The target was subunit IIB of a bacterial PTS mannose/fructose/sorbose transporter, or possibly one domain of it: MPLEMIRIDDRLIHGQVVVGWCPVLKPDRLILCDDEVAQSEWEAEIYKDAASDYQTSIYTVAEAAAALRSEQFKNEKLFLIVGSPEVIVRLTDLGLKINKVIVGGMHHQPGKRKILDFVYIDDRDLEYFRVLTERQVSLEAKDVPTCKSFDLAKKLGLN

The starting design was a 64-residue minibinder: VKREEIIEKAEETASRIFKRQFRRFIYNYGQGKITRATESEIRDLHFITALITKLAVRKLRRLQ

A model of the two together, with the target as the first chain:
Amino acid sequence: MPLEMIRIDDRLIHGQVVVGWCPVLKPDRLILCDDEVAQSEWEAEIYKDAASDYQTSIYTVAEAAAALRSEQFKNEKLFLIVGSPEVIVRLTDLGLKINKVIVGGMHHQPGKRKILDFVYIDDRDLEYFRVLTERQVSLEAKDVPTCKSFDLAKKLGLN
Amino acid sequence: VKREEIIEKAEETASRIFKRQFRRFIYNYGQGKITRATESEIRDLHFITALITKLAVRKLRRLQ
């Protein structure tokens, strides 16, 4: 599988992704996997414009699973961005093999509690992370390339 | 496609994207907490505002 990095970021594609991560990763393609964005022509165009220096594909979960299980990107370095751990679980339900996920942002919302300055979760998020660890997915938390990396599964008491 | 429909779609899209980008600020404001935007939130505000404006202008130009 050609996935160079998988990032959970509830802001999806934004300046820290494009200016911070992409120059370090140098991906051939960004993949944004979000059902609502993929089904909205306007949002899809905005996120493609946000990453205009890079080839960008915007997919529903079903489309991303099909594309990433195919050979169409076999020669490309891919950077996958999703908005929540639920999307990663859904991708693995559809047969996508995922070894590691980096949590880059899960911010304040009603009912969420602080794990890190840039990671807030509720019980549903925790259950999705538990499922991922049971599926042997490594969980790391890292905001920007220069910041400290955290073992998120250990922080959550899942290993 | 009418000019008004493009404006309405731009407003809807801006609202969804701003809500996503500023969740922390919106949550604290709804709790009655005085809070300041982070440097990251400020940079993203400039970035996203420019992109939404660019998209809206592009769509309006295609109406001719």

The site had a helical side, where the target's Trp42, Ile46 and Ala50 lay among acidic residues such as Glu43, Glu45 and Asp49. Its other side was made of loops, around the target's Arg11 and His108. The binder's first helix ran from Trp42 to those loops, while its second lay mostly against the helical side. All structures and binding outcomes here were computed, and none was measured in the lab.

## Design 1: I17A and R24H

Together, I17A and R24H were predicted to diminish binding. On the binder's first helix, Ile17 had rested against the target's Glu43 and Ile46, while Arg24 had no regular partner. The variant could not be placed reliably on the target, so its contacts were unknown. Alanine may have left a hollow where isoleucine had been.

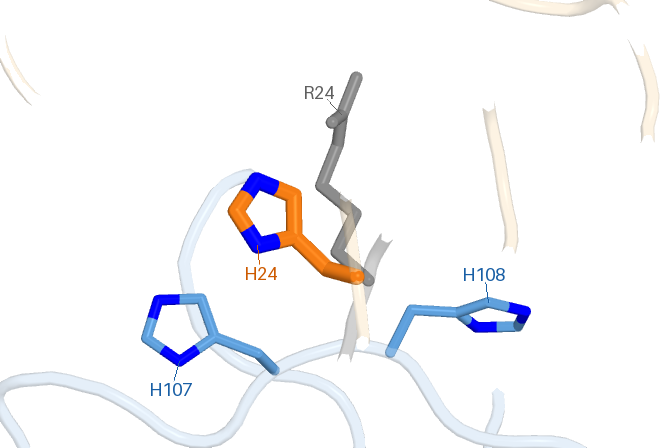
R24H near the target's His107 and His108, with the old side chain gray, the new one orange and target residues blue. Here and below, any dashes link polar atoms that lie close in one sampled model; a bond that most other predictions lack is treated as absent in the text.

## Design 2: A10Q, F47H and R62E

Predicted binding fell with A10Q, F47H and R62E. The binder's Ala10 had sat against the target's Trp42 and its Phe47 against Ala50, while its Arg62 only grazed Glu45. No dependable complex emerged. Putting polar side chains into nonpolar contacts was a plausible cause.

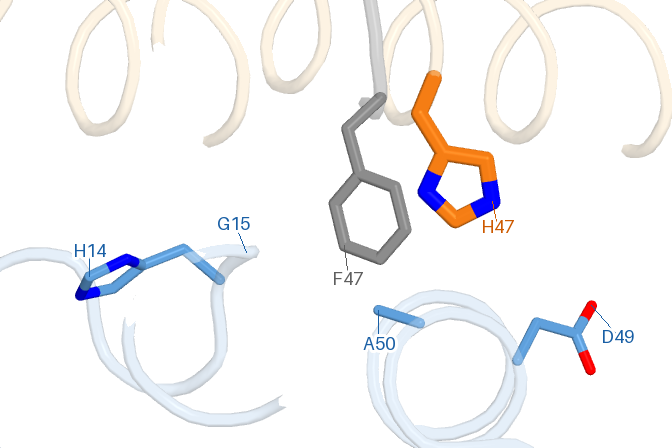
F47H with the target's His14, Gly15, Asp49 and Ala50.

## Design 3: A10K, R20K and A56F

Combining A10K, R20K and A56F was predicted to diminish binding sharply, and left the binder's placement uncertain. Its Arg20 had lain against the target's Arg11 and Leu12, forming a salt bridge with Glu43 and a hydrogen bond to Tyr47. Lysine keeps the charge but lacks arginine's broad, flat hydrogen-bonding tip. The other swaps added bulk near the target's Trp42, so crowding could also have contributed.

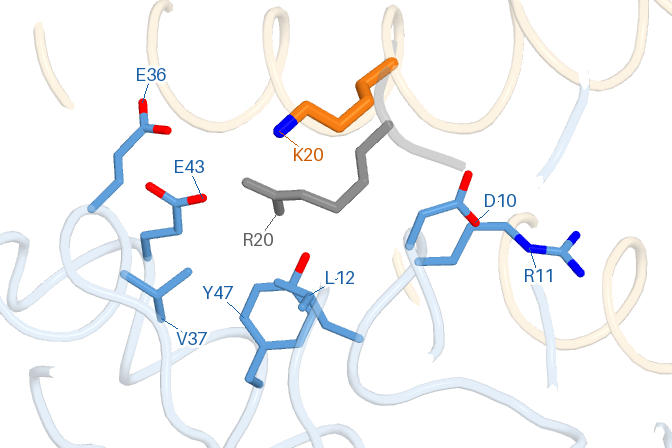
R20K among the target's Arg11, Leu12, Glu36, Glu43 and Tyr47.

## Design 4: I17A, Q21E and R62G

A large drop in predicted binding followed I17A, Q21E and R62G. The binder's Gln21 had touched the target's Arg11 and hydrogen-bonded to its backbone. Glutamate lacks glutamine's hydrogen-bond donor, alanine shortened the binder's reach toward the target's Ile46, and glycine tends to loosen helices. With no trustworthy model of the complex, these remained possibilities.

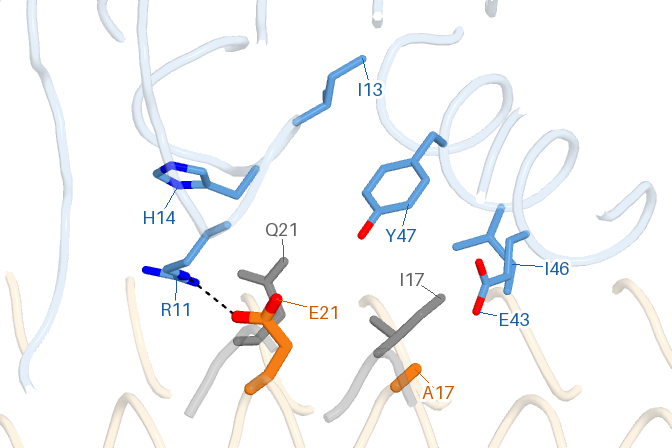
Q21E and I17A with the target's Arg11, Glu43, Ile46 and Tyr47.

## Design 5: K9A and L55Y

The pair K9A and L55Y was predicted to boost binding. The binder's Ala9 still touched the target's Trp42, as lysine had. On the second helix, Tyr55 kept leucine's contacts with the target's Trp42, Glu45 and Ile46 and added a hydrogen bond to its Glu41. A ring tipped with a hydroxyl seemed suited to a nonpolar patch with an acidic rim, though neither swap was tried alone.

Elsewhere, the binder's Ile52 reached the target's Ile46, its Ala56 settled against Trp42 and its Arg20 paired with Glu36. Its Arg58 lost salt bridges to Glu45 and Asp49. This became the working design.

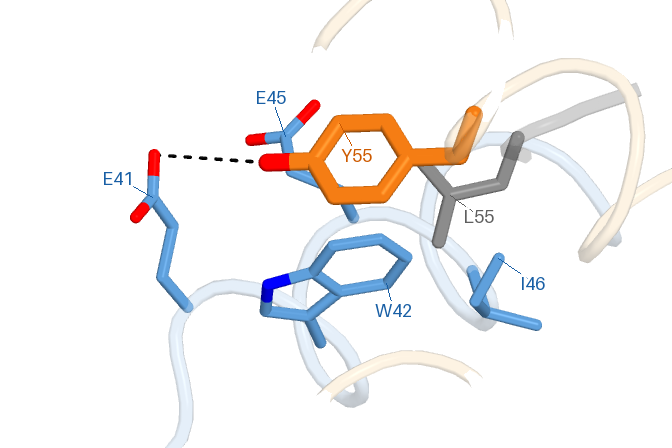
L55Y beside the target's Glu41, Trp42, Glu45 and Ile46.

## Design 6: L51R and K59M

With L51R and K59M, predicted binding was greatly diminished. The binder's Leu51 had covered the target's Ile46, Asp49 and Ala50; arginine formed a salt bridge with Asp49 but let go of Ala50. The binder's Met59 stayed on the target's Trp42 without lysine's salt bridge to Glu41. The new charge pair apparently did not make up for what was lost.

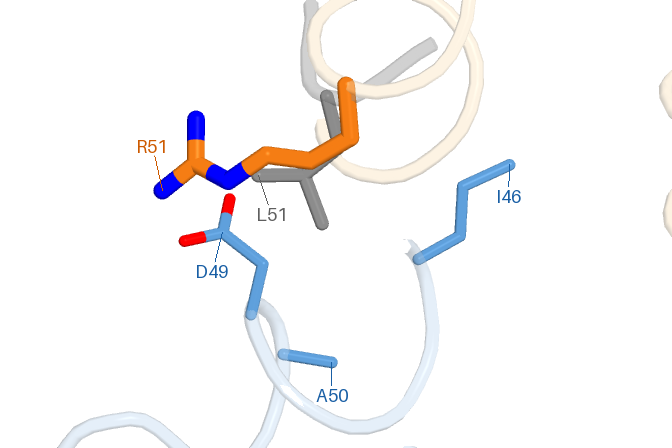
L51R with the target's Ile46, Asp49 and Ala50.

## Design 7: D44G, F47L and A56F

The swaps D44G, F47L and A56F were predicted to weaken binding severely. Glycine removed the binder carboxylate that had paired with the target's Arg11, and leucine replaced the ring lying on the target's Ala50. Phenylalanine may have been too large for the spot beside the target's Trp42 where the binder's Ala56 had fitted. The complex was too uncertain to say which mattered.

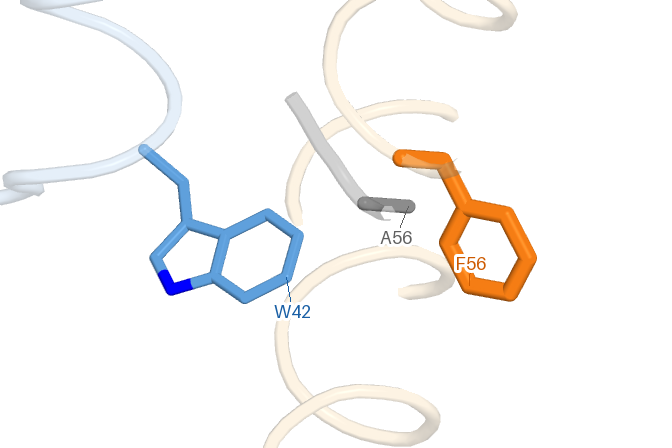
A56F next to the target's Trp42.

## Design 8: A10E, I52L and K59R

Binding was predicted to fall steeply with A10E, I52L and K59R, and no clear arrangement was found. Leucine reshaped the binder's contact with the target's Ile46, and arginine enlarged the side chain that had paired with the target's Glu41. Glutamate, like glutamine and lysine before it, put a longer, polar group at binder position 10. Space against the target's Trp42 may have been tight there.

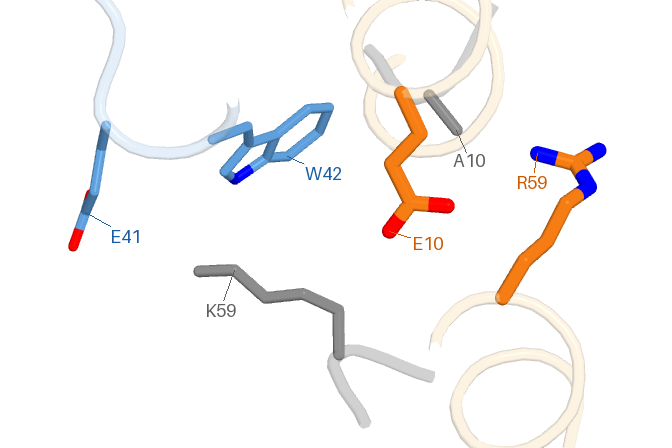
A10E and K59R with the target's Glu41 and Trp42.

## Design 9: R16K

On its own, R16K left predicted binding about the same. The binder's Arg16 had formed salt bridges with the target's Glu36 and Glu43, whereas lysine held only Glu36. This suggested that the link to Glu43 was dispensable, perhaps because the binder's Arg20 also served that residue. The working design kept arginine.

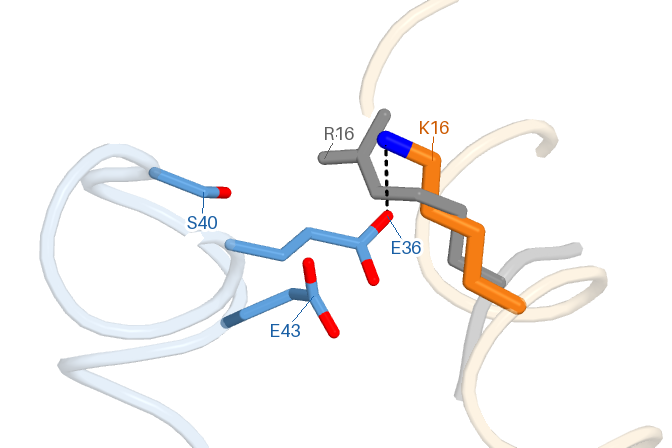
R16K near the target's Glu36, Ser40 and Glu43.

## Design 10: Y27H, N28Q and K59R

Y27H, N28Q and K59R together were predicted to diminish binding greatly. The binder's Tyr27 had lain along the target's His108, Gln109 and Pro110, with its Asn28 just brushing His108. Histidine's smaller, more polar ring may have covered that loop poorly. However, the variant had no well-defined position on the target, and K59R could have shared the blame.

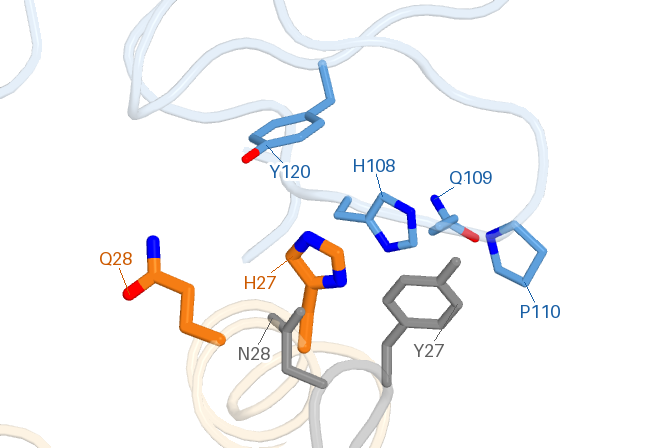
Y27H and N28Q by the target's His108, Gln109 and Pro110.

## Design 11: T13R, R23Y and Y55Q

Predicted binding suffered badly under T13R, R23Y and Y55Q. The binder's Thr13 had nestled against the target's Trp42 and Glu43, and its Arg23 had paired with Asp10. Glutamine at binder position 55 could still offer a hydrogen bond, but had no ring to lay over the target's Trp42 and Ile46. Disturbed packing around Trp42 was one possible reason, though no reliable complex was available to check.

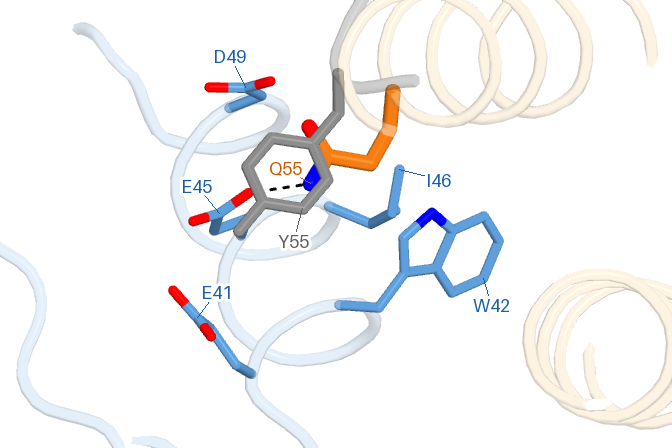
Y55Q with the target's Glu41, Trp42, Glu45 and Ile46.

## Design 12: I6V, A9E and Q21Y

The combination of I6V, A9E and Q21Y was predicted to diminish binding heavily. The binder's Val6 and Glu9 both still touched the target's Trp42, and Glu9 hydrogen-bonded to it. The binder's Tyr21 lay against the target's Arg11 and His14, keeping a backbone hydrogen bond to Arg11 but losing glutamine's bond to Tyr47. These contacts did not explain so large a drop.

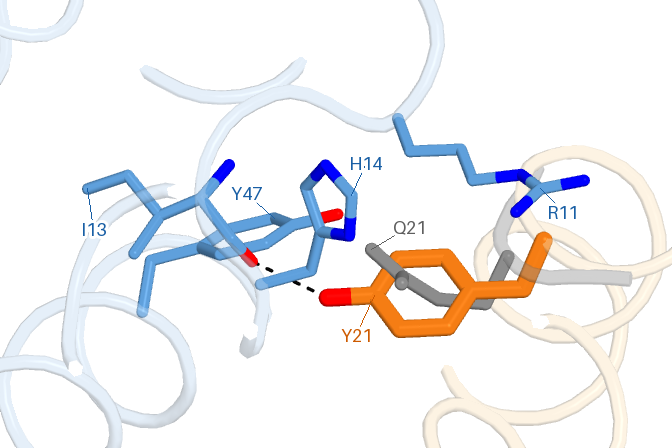
Q21Y among the target's Arg11, Ile13, His14 and Tyr47.

## Design 13: Y27S and K59M

A substantial loss of binding was predicted for Y27S and K59M, with no convincing bound arrangement. Serine was probably too short to span the target's His108 to Pro110 loop, and methionine could not form a salt bridge with the target's Glu41. Either change could have been responsible.

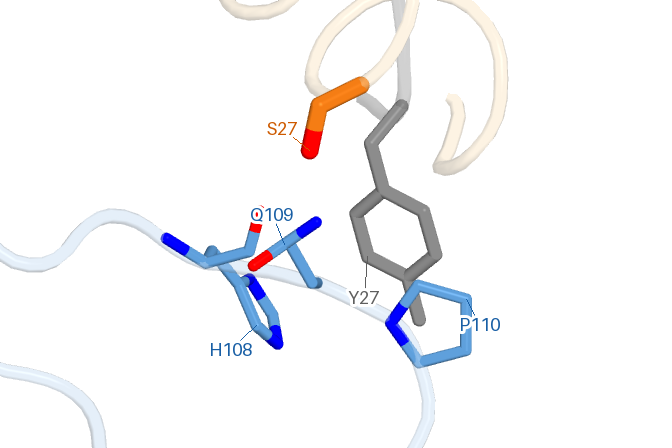
Y27S, with the variant overlaid on the earlier design's pose, beside the target's His108, Gln109 and Pro110.

## Design 14: Q21E and F47V

Swapping in Q21E and F47V cut predicted binding sharply. In the working design, the binder's Gln21 hydrogen-bonded to the target's Arg11, Tyr47 and the Ile13 backbone, and a carboxylate may have suited that setting poorly. Valine offered less reach toward the target's Ala50 and is less comfortable in a helix. The variant's own contacts could not be established.

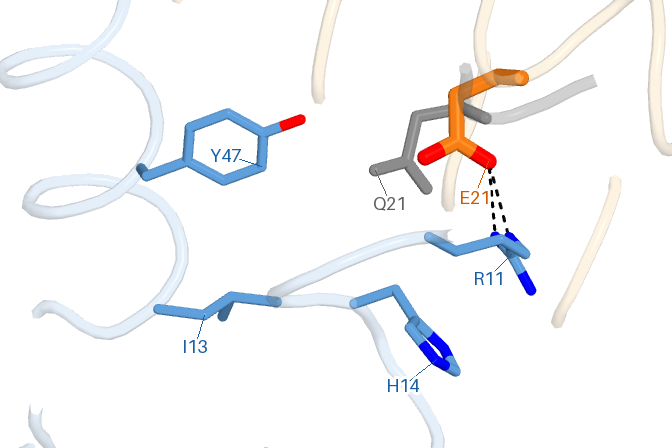
Q21E with the target's Arg11, Ile13, His14 and Tyr47.

## Design 15: I48F

The single swap I48F was predicted to boost binding. On the binder's second helix, Ile48 had made no consistent contact with the target. Phenylalanine reached the target's His14, Ile46 and Tyr47, probably filling a space between loop and helix that isoleucine had left open. The gain belonged to this swap alone, and it joined the working design.

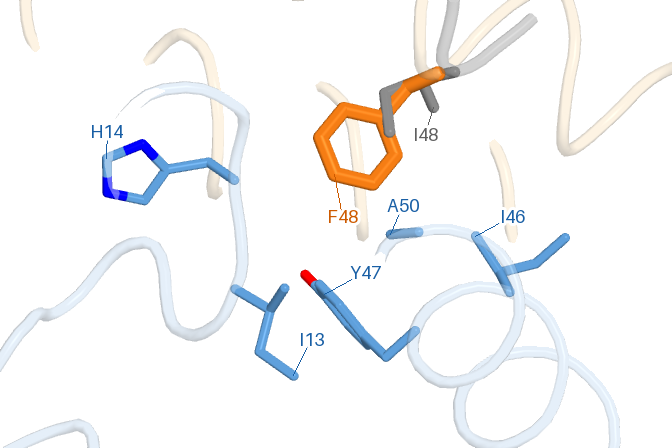
I48F among the target's His14, Ile46 and Tyr47.

## Design 16: R23D and R24D

Predicted binding was essentially unchanged by R23D and R24D. At binder position 23, aspartate gave up arginine's contacts with the target's Asp10 and Gln109. At position 24, where arginine had been idle, it formed a salt bridge with the target's Arg11 and met His107 and His108. The binder's Glu41 also paired with Arg11, while its Asp44 stopped doing so. Gains and losses may have cancelled, and neither swap was kept.

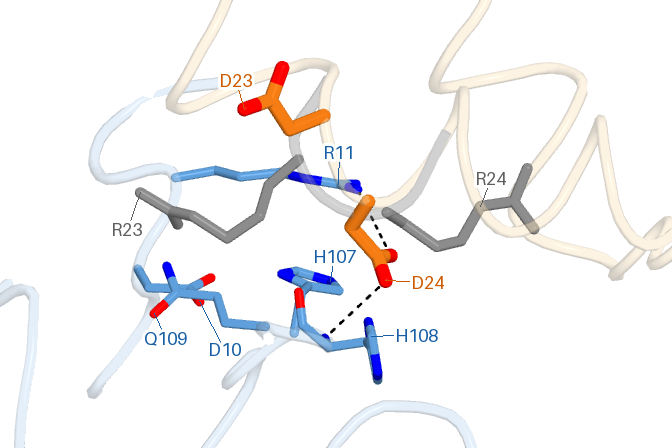
R24D and R23D with the target's Asp10, Arg11, His107, His108 and Gln109.

## Design 17: Q21Y, R24D and F47M

Together, Q21Y, R24D and F47M were predicted to boost binding. The binder's Tyr21 traded glutamine's side-chain hydrogen bonds for packing against the target's Arg11 and His14. Its Asp24 again paired with Arg11 and touched His107 and His108, and its Met47 kept the contact with Ala50. The binder's Asn28 gained a hydrogen bond to the target's His108, while its Arg23 released Asp10.

A ring and an acid plausibly complemented the flat, positive tip of the target's Arg11. Yet Q21Y had appeared in a heavy loss and R24D in a draw, so no single swap could take the credit. All three were kept.

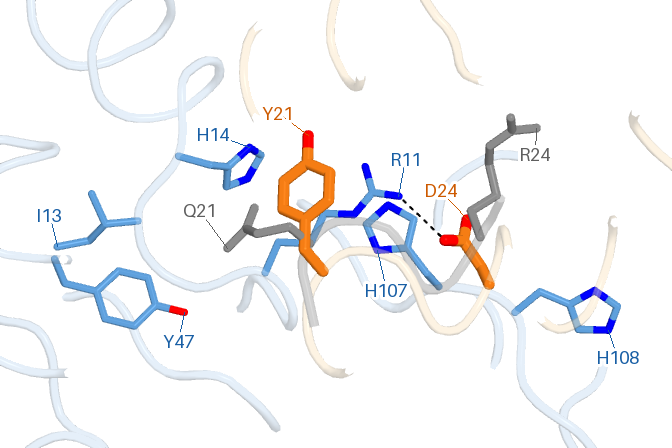
Q21Y and R24D with the target's Arg11, His14, His107 and His108.

## What the target wanted

Design 17 was the best overall, carrying K9A, Q21Y, R24D, F47M, I48F and L55Y. Its interface was modelled with confidence, and it was predicted to bind far better than the starting design.

Its sequence was: VKREEIIEAAEETASRIFKRYFRDFIYNYGQGKITRATESEIRDLHMFTALITKYAVRKLRRLQ

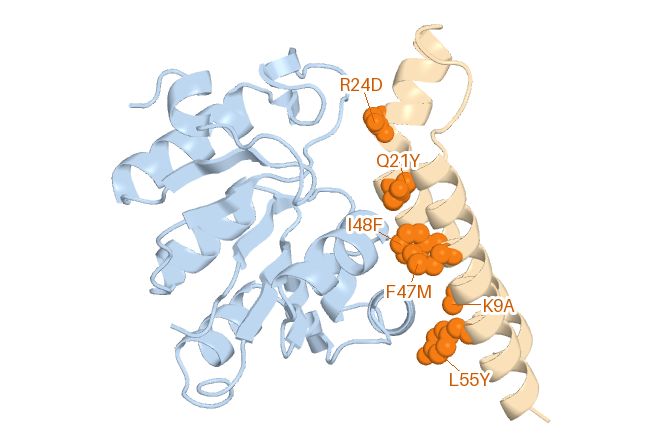
The final complex, with the target pale blue, the binder pale orange and side chains that differ from the start as orange spheres.

On the helical side, the predictions favored close nonpolar packing. The binder surrounded the target's Trp42 with small residues at 9, 10, 13 and 56, along with Ile6 and Tyr55. Its Ile17, Met47, Leu51 and Ile52 covered the target's Ile46 and Ala50. The clearest evidence was for an aromatic ring at binder position 48, reaching the target's His14, Ile46 and Tyr47.

Around that core, the favored designs matched charges. The binder's Arg16, Arg20, Arg58 and Lys59 met the target's glutamates, with lysine serving about equally well at 16. In the loops, the binder's Tyr21, Asp24 and Glu41 gathered around the target's Arg11, and its Tyr27 lay along His108 to Pro110.

The predictions disfavored designs that enlarged the binder's Ala10 or Ala56, shrank Ile17 or Tyr27, put glutamate at 21 or arginine at 51, or replaced Lys59. Those swaps always came with others, so they counted as warnings rather than firm rules.